Designing a minibinder against a RidA family protein

The target, a RidA family protein from Gammaproteobacteria: MNIGRHQTNERTSQVVVYNNVAYLCGQVAANADADITEQTKTMLAKVDALLDSVGSDRTRLLSATIFLKTMDDFAAMNSVWEQWLSAGHAPARACVQAAMARPELLVEISVTAAC

The starting minibinder, 94 residues long: SMEAALEDLIRAMREMVEELIRELGGLVDREEVEAMFERARDYAIDLYRRFDLEDPEDRAIVRAAFRAHRRNFQNNVDVARERGRARARSGAAQ

Backbone model:
């Protein structure tokens, strides 16, 4: 029974793998000075890169929790999310409002996926 | 180069659409398929523009995102192909 830890520092691992499930560290935008649409796009590109690094992909998503600084951004975030998803492979999802670690961050996602 | 990677991705997605149209002709909605391609192309261009491609970490993210995007576009084309093949089997797609 192995736990794989990838891209690990003193505080976090970017991905933890156990029993063929990948647990991704929370991801935020690469460009936090951008609007919600752009932040969501770069955030999801980072999710893609982490999934790829452990042999997973968007067709293997299990759960996603999306945190929004304001629910005013719900429709714009969903527009990007729906275009990003693989058809027929939406995960179990929650979307909630939350205080963000930095004021410029508009969105964060926590993902699990099969691998 | 990352510019070449973007061009290769766009070309690959165009080729998938052309093959779909060649196989099924009028059994697919060409305007819908072209719109699907245009949205996918625009997404890839936006990623290319929004990351710092002089940063090797950003380059790696974008390359992986391009692979994921290519796979996802293939899935969308495969869905469209199956819909067209189902119409051919039923004789309903005239």
């Amino acid at each position: 029974m192995n736990i794989g830890r990838h891209q690990t520092n003193e505080r976090t691992s970017q991905v933890v793998v156990y029993n063929n499930v990948a647990y991704l560290c929370g991801q935020v935008a690469a460009n936090a000075d951008a609007d919600i649409t752009e932040q969501t796009k770069t955030m999801l590109a980072k999710v893609d890169a982490l999934l790829d690094s452990v042999g997973s992909d968007r067709t293997r998503l299990l759960s996603a929790t999306i945190f929004l600084k304001t629910m005013d951004d719900f429709a714009a975030m969903n527009s990007v999310w729906e275009q990003w998803l693989s058809a027929g492979h939406a995960p179990a999802r929650a979307c909630v409002q939350a205080a963000m670690a930095r004021p410029e961050l508009l969105v964060e996602i926590s993902v699990t996926a099969a691998c | 180069s990352m510019e070449a990677a973007l061009e290769d991705l766009i070309r690959a997605m165009r080729e998938m659409v052309e093959e779909l149209i060649r196989e099924l002709g009028g059994l697919v909605d060409r305007e819908e398929v072209e719109a699907m391609f245009e949205r996918a192309r625009d997404y890839a261009i936006d990623l290319y523009r929004r990351f710092d491609l002089e940063d090797p970490e950003d380059r790696a993210i974008v390359r992986a995102a391009f692979r994921a995007h290519r796979r996802n576009f293939q899935n969308n084309v495969d869905v469209a192909r199956e819909r067209g093949r189902a119409r051919a089997r039923s004789g309903a797609a005239q």

The site centers on a target helix where small Ala45 and Ala49 lie among charged Glu38, Lys41, Lys46, Asp48 and Asp52, with loops bearing Arg58 and Ser86 nearby. The binder covers it with helices 2 and 3 and their connecting loop. All structures and binding effects here are computed estimates that only experiments could confirm.

The first design puts glutamine in place of Arg63, on binder helix 3. One would expect it to bind about as tightly as the starting design, which remains the running best. Neither side chain makes lasting contact with the target.

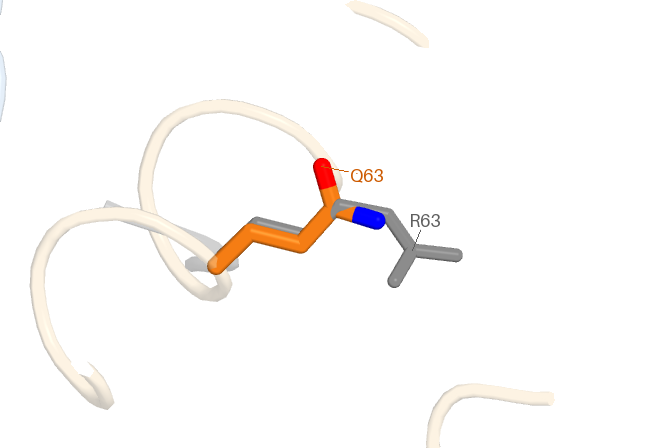
Glutamine in place of Arg63, with the old side chain gray and the new one orange; target residues, blue in other close-ups, are too distant to appear. These views use one predicted model apiece and draw its polar contacts as dashes; the text goes by what most predictions agree on, which may be fewer bonds.

With isoleucine in place of Arg50, on helix 2, predicted affinity improves greatly. Arginine forms a salt bridge with target Glu38, whereas isoleucine rests against Glu38 and Thr42. Binder Asp46 also loses its close approach to the like-charged Glu38, and binder Arg39 and Tyr43 reach target Gln83. Removing the long arginine may let the helix settle better. This design becomes the running best.

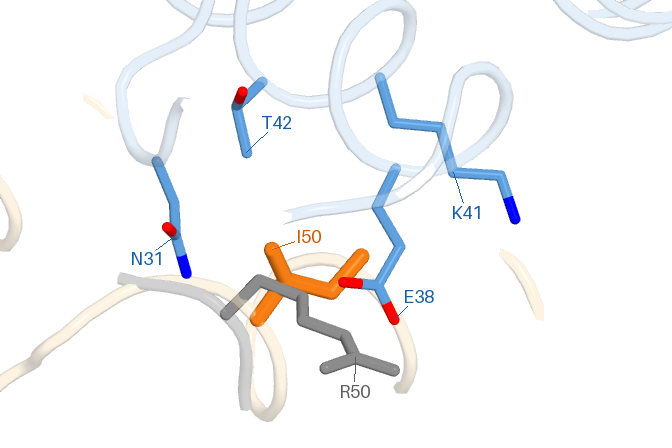
Isoleucine in place of Arg50, beside target Glu38, Lys41 and Thr42.

For methionine in place of Ala64, on helix 3, the computed binding outlook is neutral. Alanine touches target Ala49 and Asp52, while methionine, despite its length, keeps only Ala49. Alanine stays.

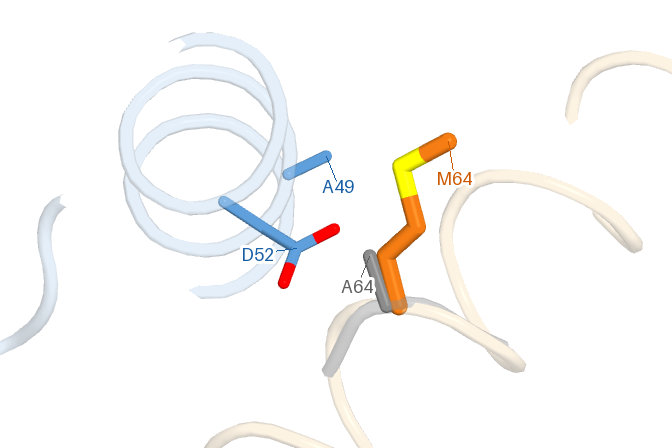
Methionine in place of Ala64, beside target Ala49 and Asp52.

With tryptophan in place of Ala68, on helix 3, one would expect weaker binding than with the running best. The ring hydrogen-bonds to target Asp52 and touches Asp57, but gives up alanine's contact with Asp48. A bulky aromatic group may fit this acidic patch poorly, and it is not kept.

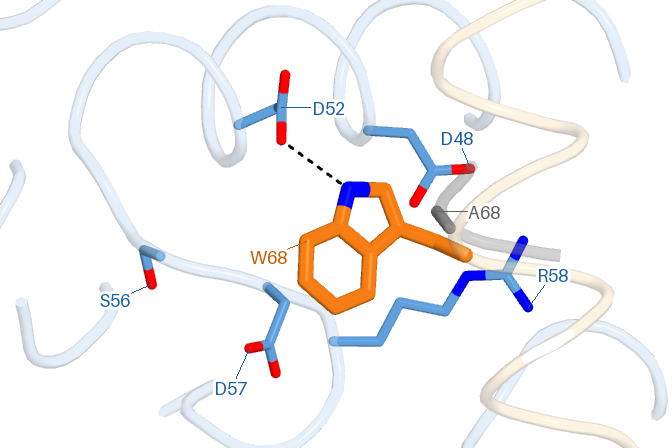
Tryptophan in place of Ala68, near target Asp48, Asp52 and Asp57.

With lysine in place of Leu47, on helix 2, predicted affinity falls sharply. Leucine lies against target Lys41, so a positive charge here plausibly trades packing for repulsion. The variant cannot be placed reliably on the target, so its contacts cannot confirm this. Leucine stays.

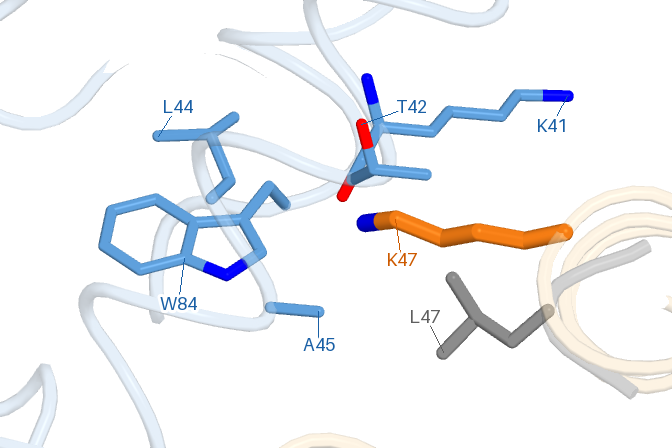
Lysine in place of Leu47, overlaid on the earlier design's pose near target Lys41, Leu44 and Ala45.

For glutamate in place of Ile61, on helix 3, the modelled outlook is strongly negative. Isoleucine covers target Ala45, Lys46 and Ala49, which glutamate only grazes. The alanines' methyl groups probably offer a carboxylate nothing to make up for lost water. The substitution is dropped.

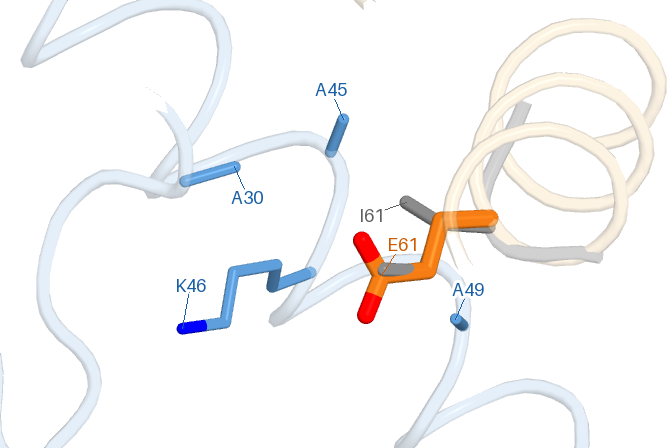
Glutamate in place of Ile61, near target Ala30, Ala45, Lys46 and Ala49.

Leucine in place of Ile61 would be expected to leave binding about as tight. It retains only the contact with target Lys46, while binder Tyr43 gains target Val80 and Trp84. The position seems to tolerate another branched hydrocarbon, but the running best keeps isoleucine.

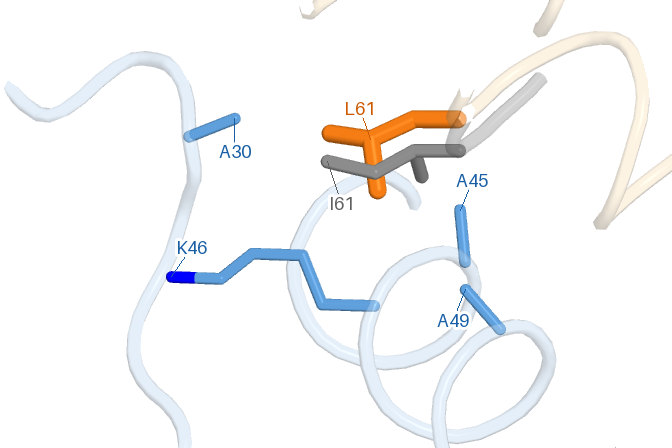
Leucine in place of Ile61, near target Ala45, Lys46 and Ala49.

With lysine in place of Ile61, predicted affinity is reduced. Like leucine, it loses both target alanines and keeps Lys46, so those losses alone do not explain the result. A positive charge beside another lysine is the likelier cause. Isoleucine again stays.

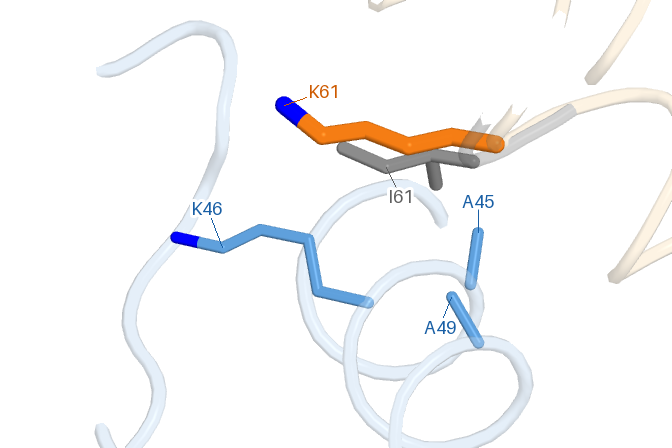
Lysine in place of Ile61, near target Ala45, Lys46 and Ala49.

Aspartate in place of Ile50 has a neutral computed outlook, and isoleucine is retained. Aspartate loses target Thr42 and brings a like charge against Glu38, so the contacts do not explain this tolerance. The earlier gain may owe more to removing arginine than to adding a hydrophobic group.

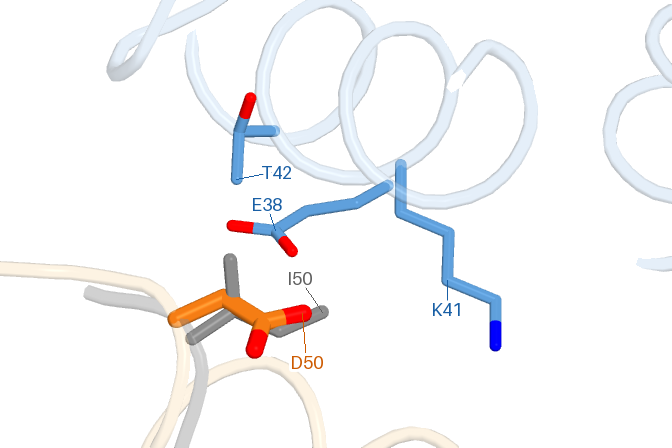
Aspartate in place of Ile50, beside target Glu38, Lys41 and Thr42.

With tyrosine in place of Phe51, in the connecting loop, one would expect weaker binding. Both rings contact target Ala30, Thr42 and Ala45, and tyrosine adds a hydrogen bond to the Thr42 backbone. That bond may not repay the cost of stripping water from the hydroxyl, and the binder also loses its contacts with target Gln83. Phenylalanine stays.

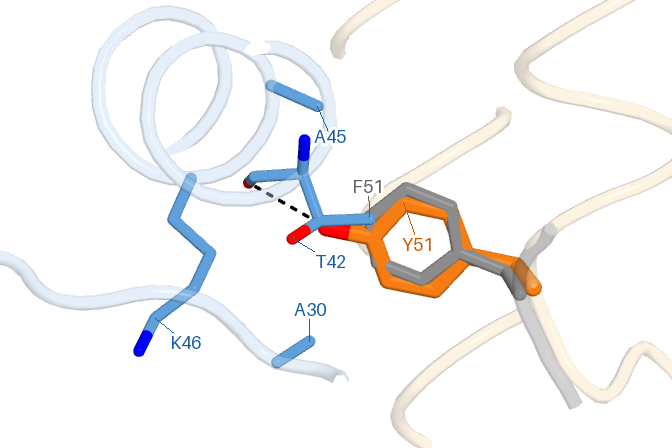
Tyrosine in place of Phe51, beside target Ala30, Thr42 and Ala45.

Phenylalanine in place of Leu47 lowers predicted affinity. The side chain's contact shifts from target Lys41 to Ala45, suggesting that a rigid ring cannot sit as leucine does. A new salt bridge from binder Arg49 to target Glu38 apparently fails to compensate, and leucine is kept.

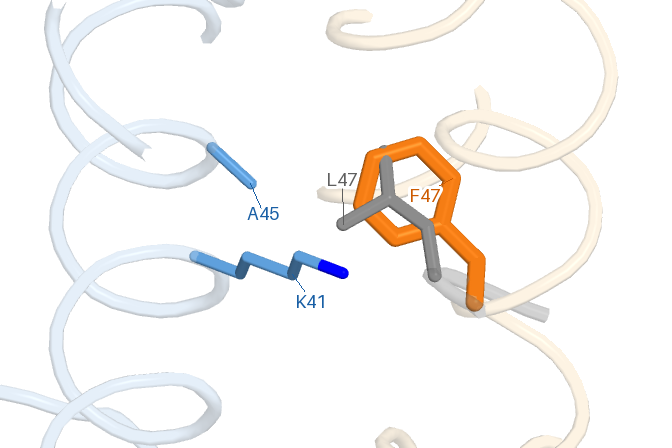
Phenylalanine in place of Leu47, beside target Lys41 and Ala45.

For valine in place of Arg49, on helix 2, the modelled outlook is neutral. Neither residue steadily engages the target. The hydrogen bond from the binder's Arg39 backbone to target Gln83 disappears, which suggests it matters little. The running best is unchanged.

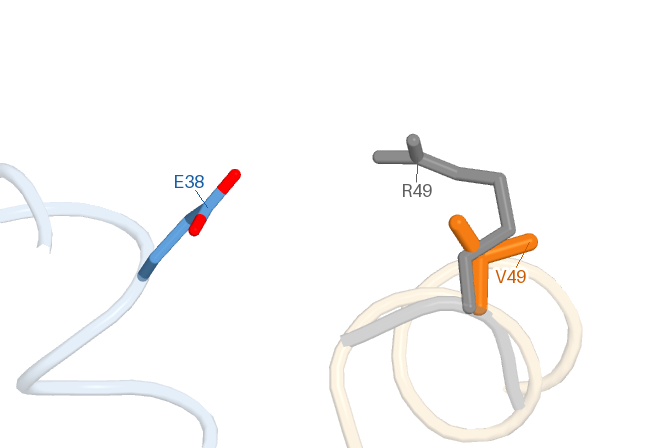
Valine in place of Arg49, near target Glu38.

With glutamine in place of Ala68, one would expect tighter binding. Glutamine preserves the contact with target Asp48, extends to Asp52 and Asp57, and hydrogen-bonds to Asp52 and the Ser56 backbone. Its flexible amide seems to suit this polar patch better than tryptophan's ring. Binder Tyr43 and Asn75 also gain packing, and this design becomes the running best.

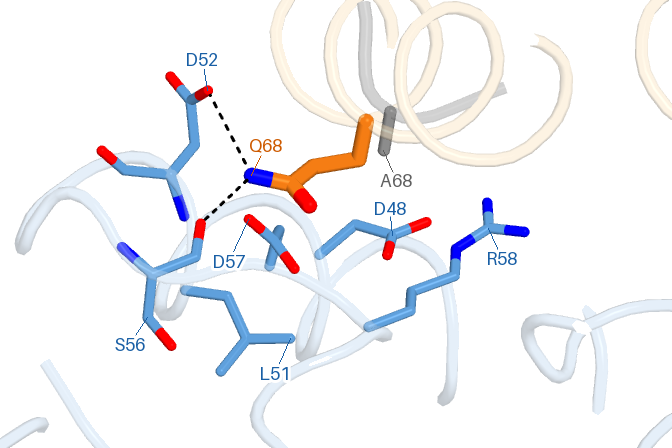
Glutamine in place of Ala68, among target Asp48, Asp52, Ser56 and Asp57.

Arginine in place of Ser90, near the end of helix 3, leaves predicted affinity essentially unchanged. Neither residue holds a contact with the target, and serine stays.

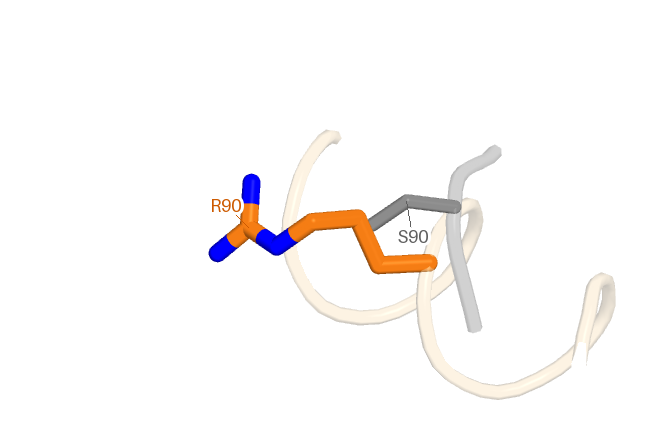
Arginine in place of Ser90, with no target residue near enough to show.

For asparagine in place of Gln68, the computed outlook is strongly negative. Asparagine still touches target Asp48 and Asp57, but exchanges the hydrogen bonds to Asp52 and Ser56 for one to the Asp48 backbone. Being one methylene shorter, it probably cannot reach glutamine's partners. Glutamine is retained.

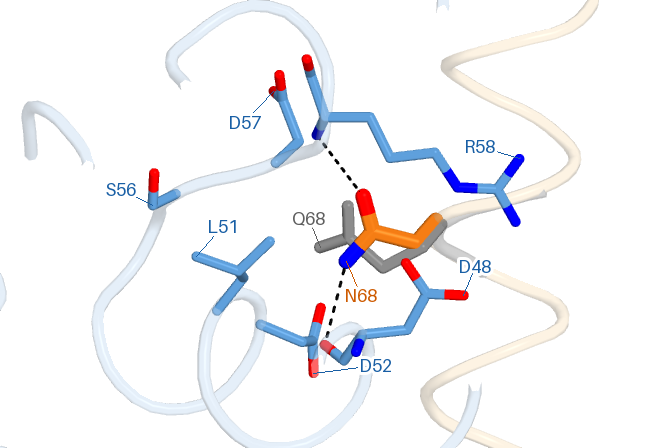
Asparagine in place of Gln68, among target Asp48, Asp52, Ser56 and Asp57.

Aspartate in place of Asn72, on helix 3, would be expected to weaken binding. Both residues touch target Arg58 and hydrogen-bond to Ser86. Aspartate adds a salt bridge to Arg58 but loses a bond to the Ser86 backbone, while binder Tyr43 sheds much of its packing. That lost packing, or the cost of burying a charge, may outweigh the bridge. The substitution is dropped.

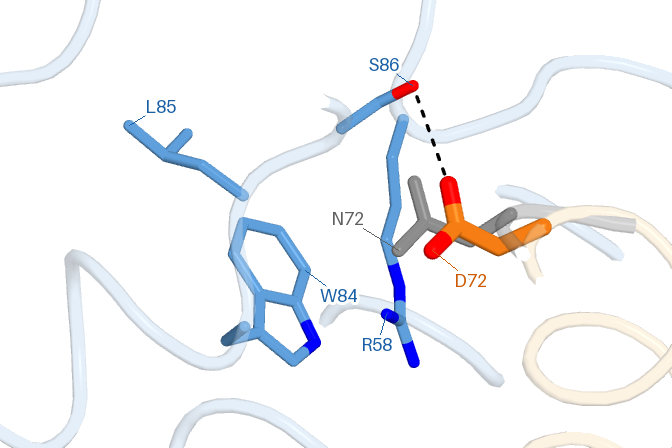
Aspartate in place of Asn72, beside target Arg58 and Ser86.

With serine in place of Asn72, predicted affinity improves. Serine also loses the bond to the target's Ser86 backbone, yet keeps the one to its side chain and still touches Arg58. The contacts do not clearly explain the gain, though a small neutral residue may sit more easily against this loop. Serine is carried forward.

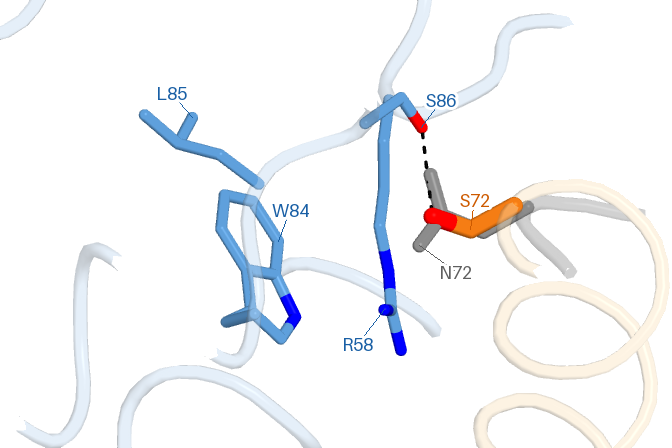
Serine in place of Asn72, beside target Arg58 and Ser86.

The best design overall combines Ile50, Gln68 and Ser72, and is predicted to bind far more tightly than the start, with a confidently modelled interface: SMEAALEDLIRAMREMVEELIRELGGLVDREEVEAMFERARDYAIDLYRIFDLEDPEDRAIVRAAFRQHRRSFQNNVDVARERGRARARSGAAQ

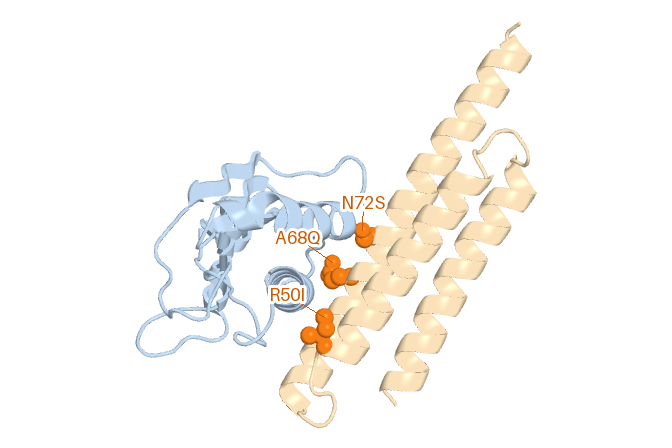
The final complex, with the target pale blue, the binder pale orange and the substituted side chains as orange spheres.

The predictions favor a binder that meets the target's central helix with hydrophobic side chains: leucine at 47 against target Lys41, phenylalanine at 51 over Ala30, Thr42 and Ala45, and isoleucine or leucine at 61 beside Lys46. At binder position 50, either isoleucine or aspartate is preferred to arginine. Toward the target's loops they favor neutral hydrogen-bonding groups of suitable length, with glutamine at 68 reaching Asp52 and Ser56, and serine at 72 meeting Ser86. Binder Tyr43 and the salt bridges from binder Asp46 and Arg67 also form part of the modelled interface, although no substitution tests them.

The predictions disfavor charge at binder position 61, lysine or phenylalanine at 47, tyrosine at 51, tryptophan or asparagine at 68, and aspartate at 72, and are indifferent to the substitutions tried at 49, 63, 64 and 90. On this charged surface, they appear to reward side-chain fit more than an added salt bridge.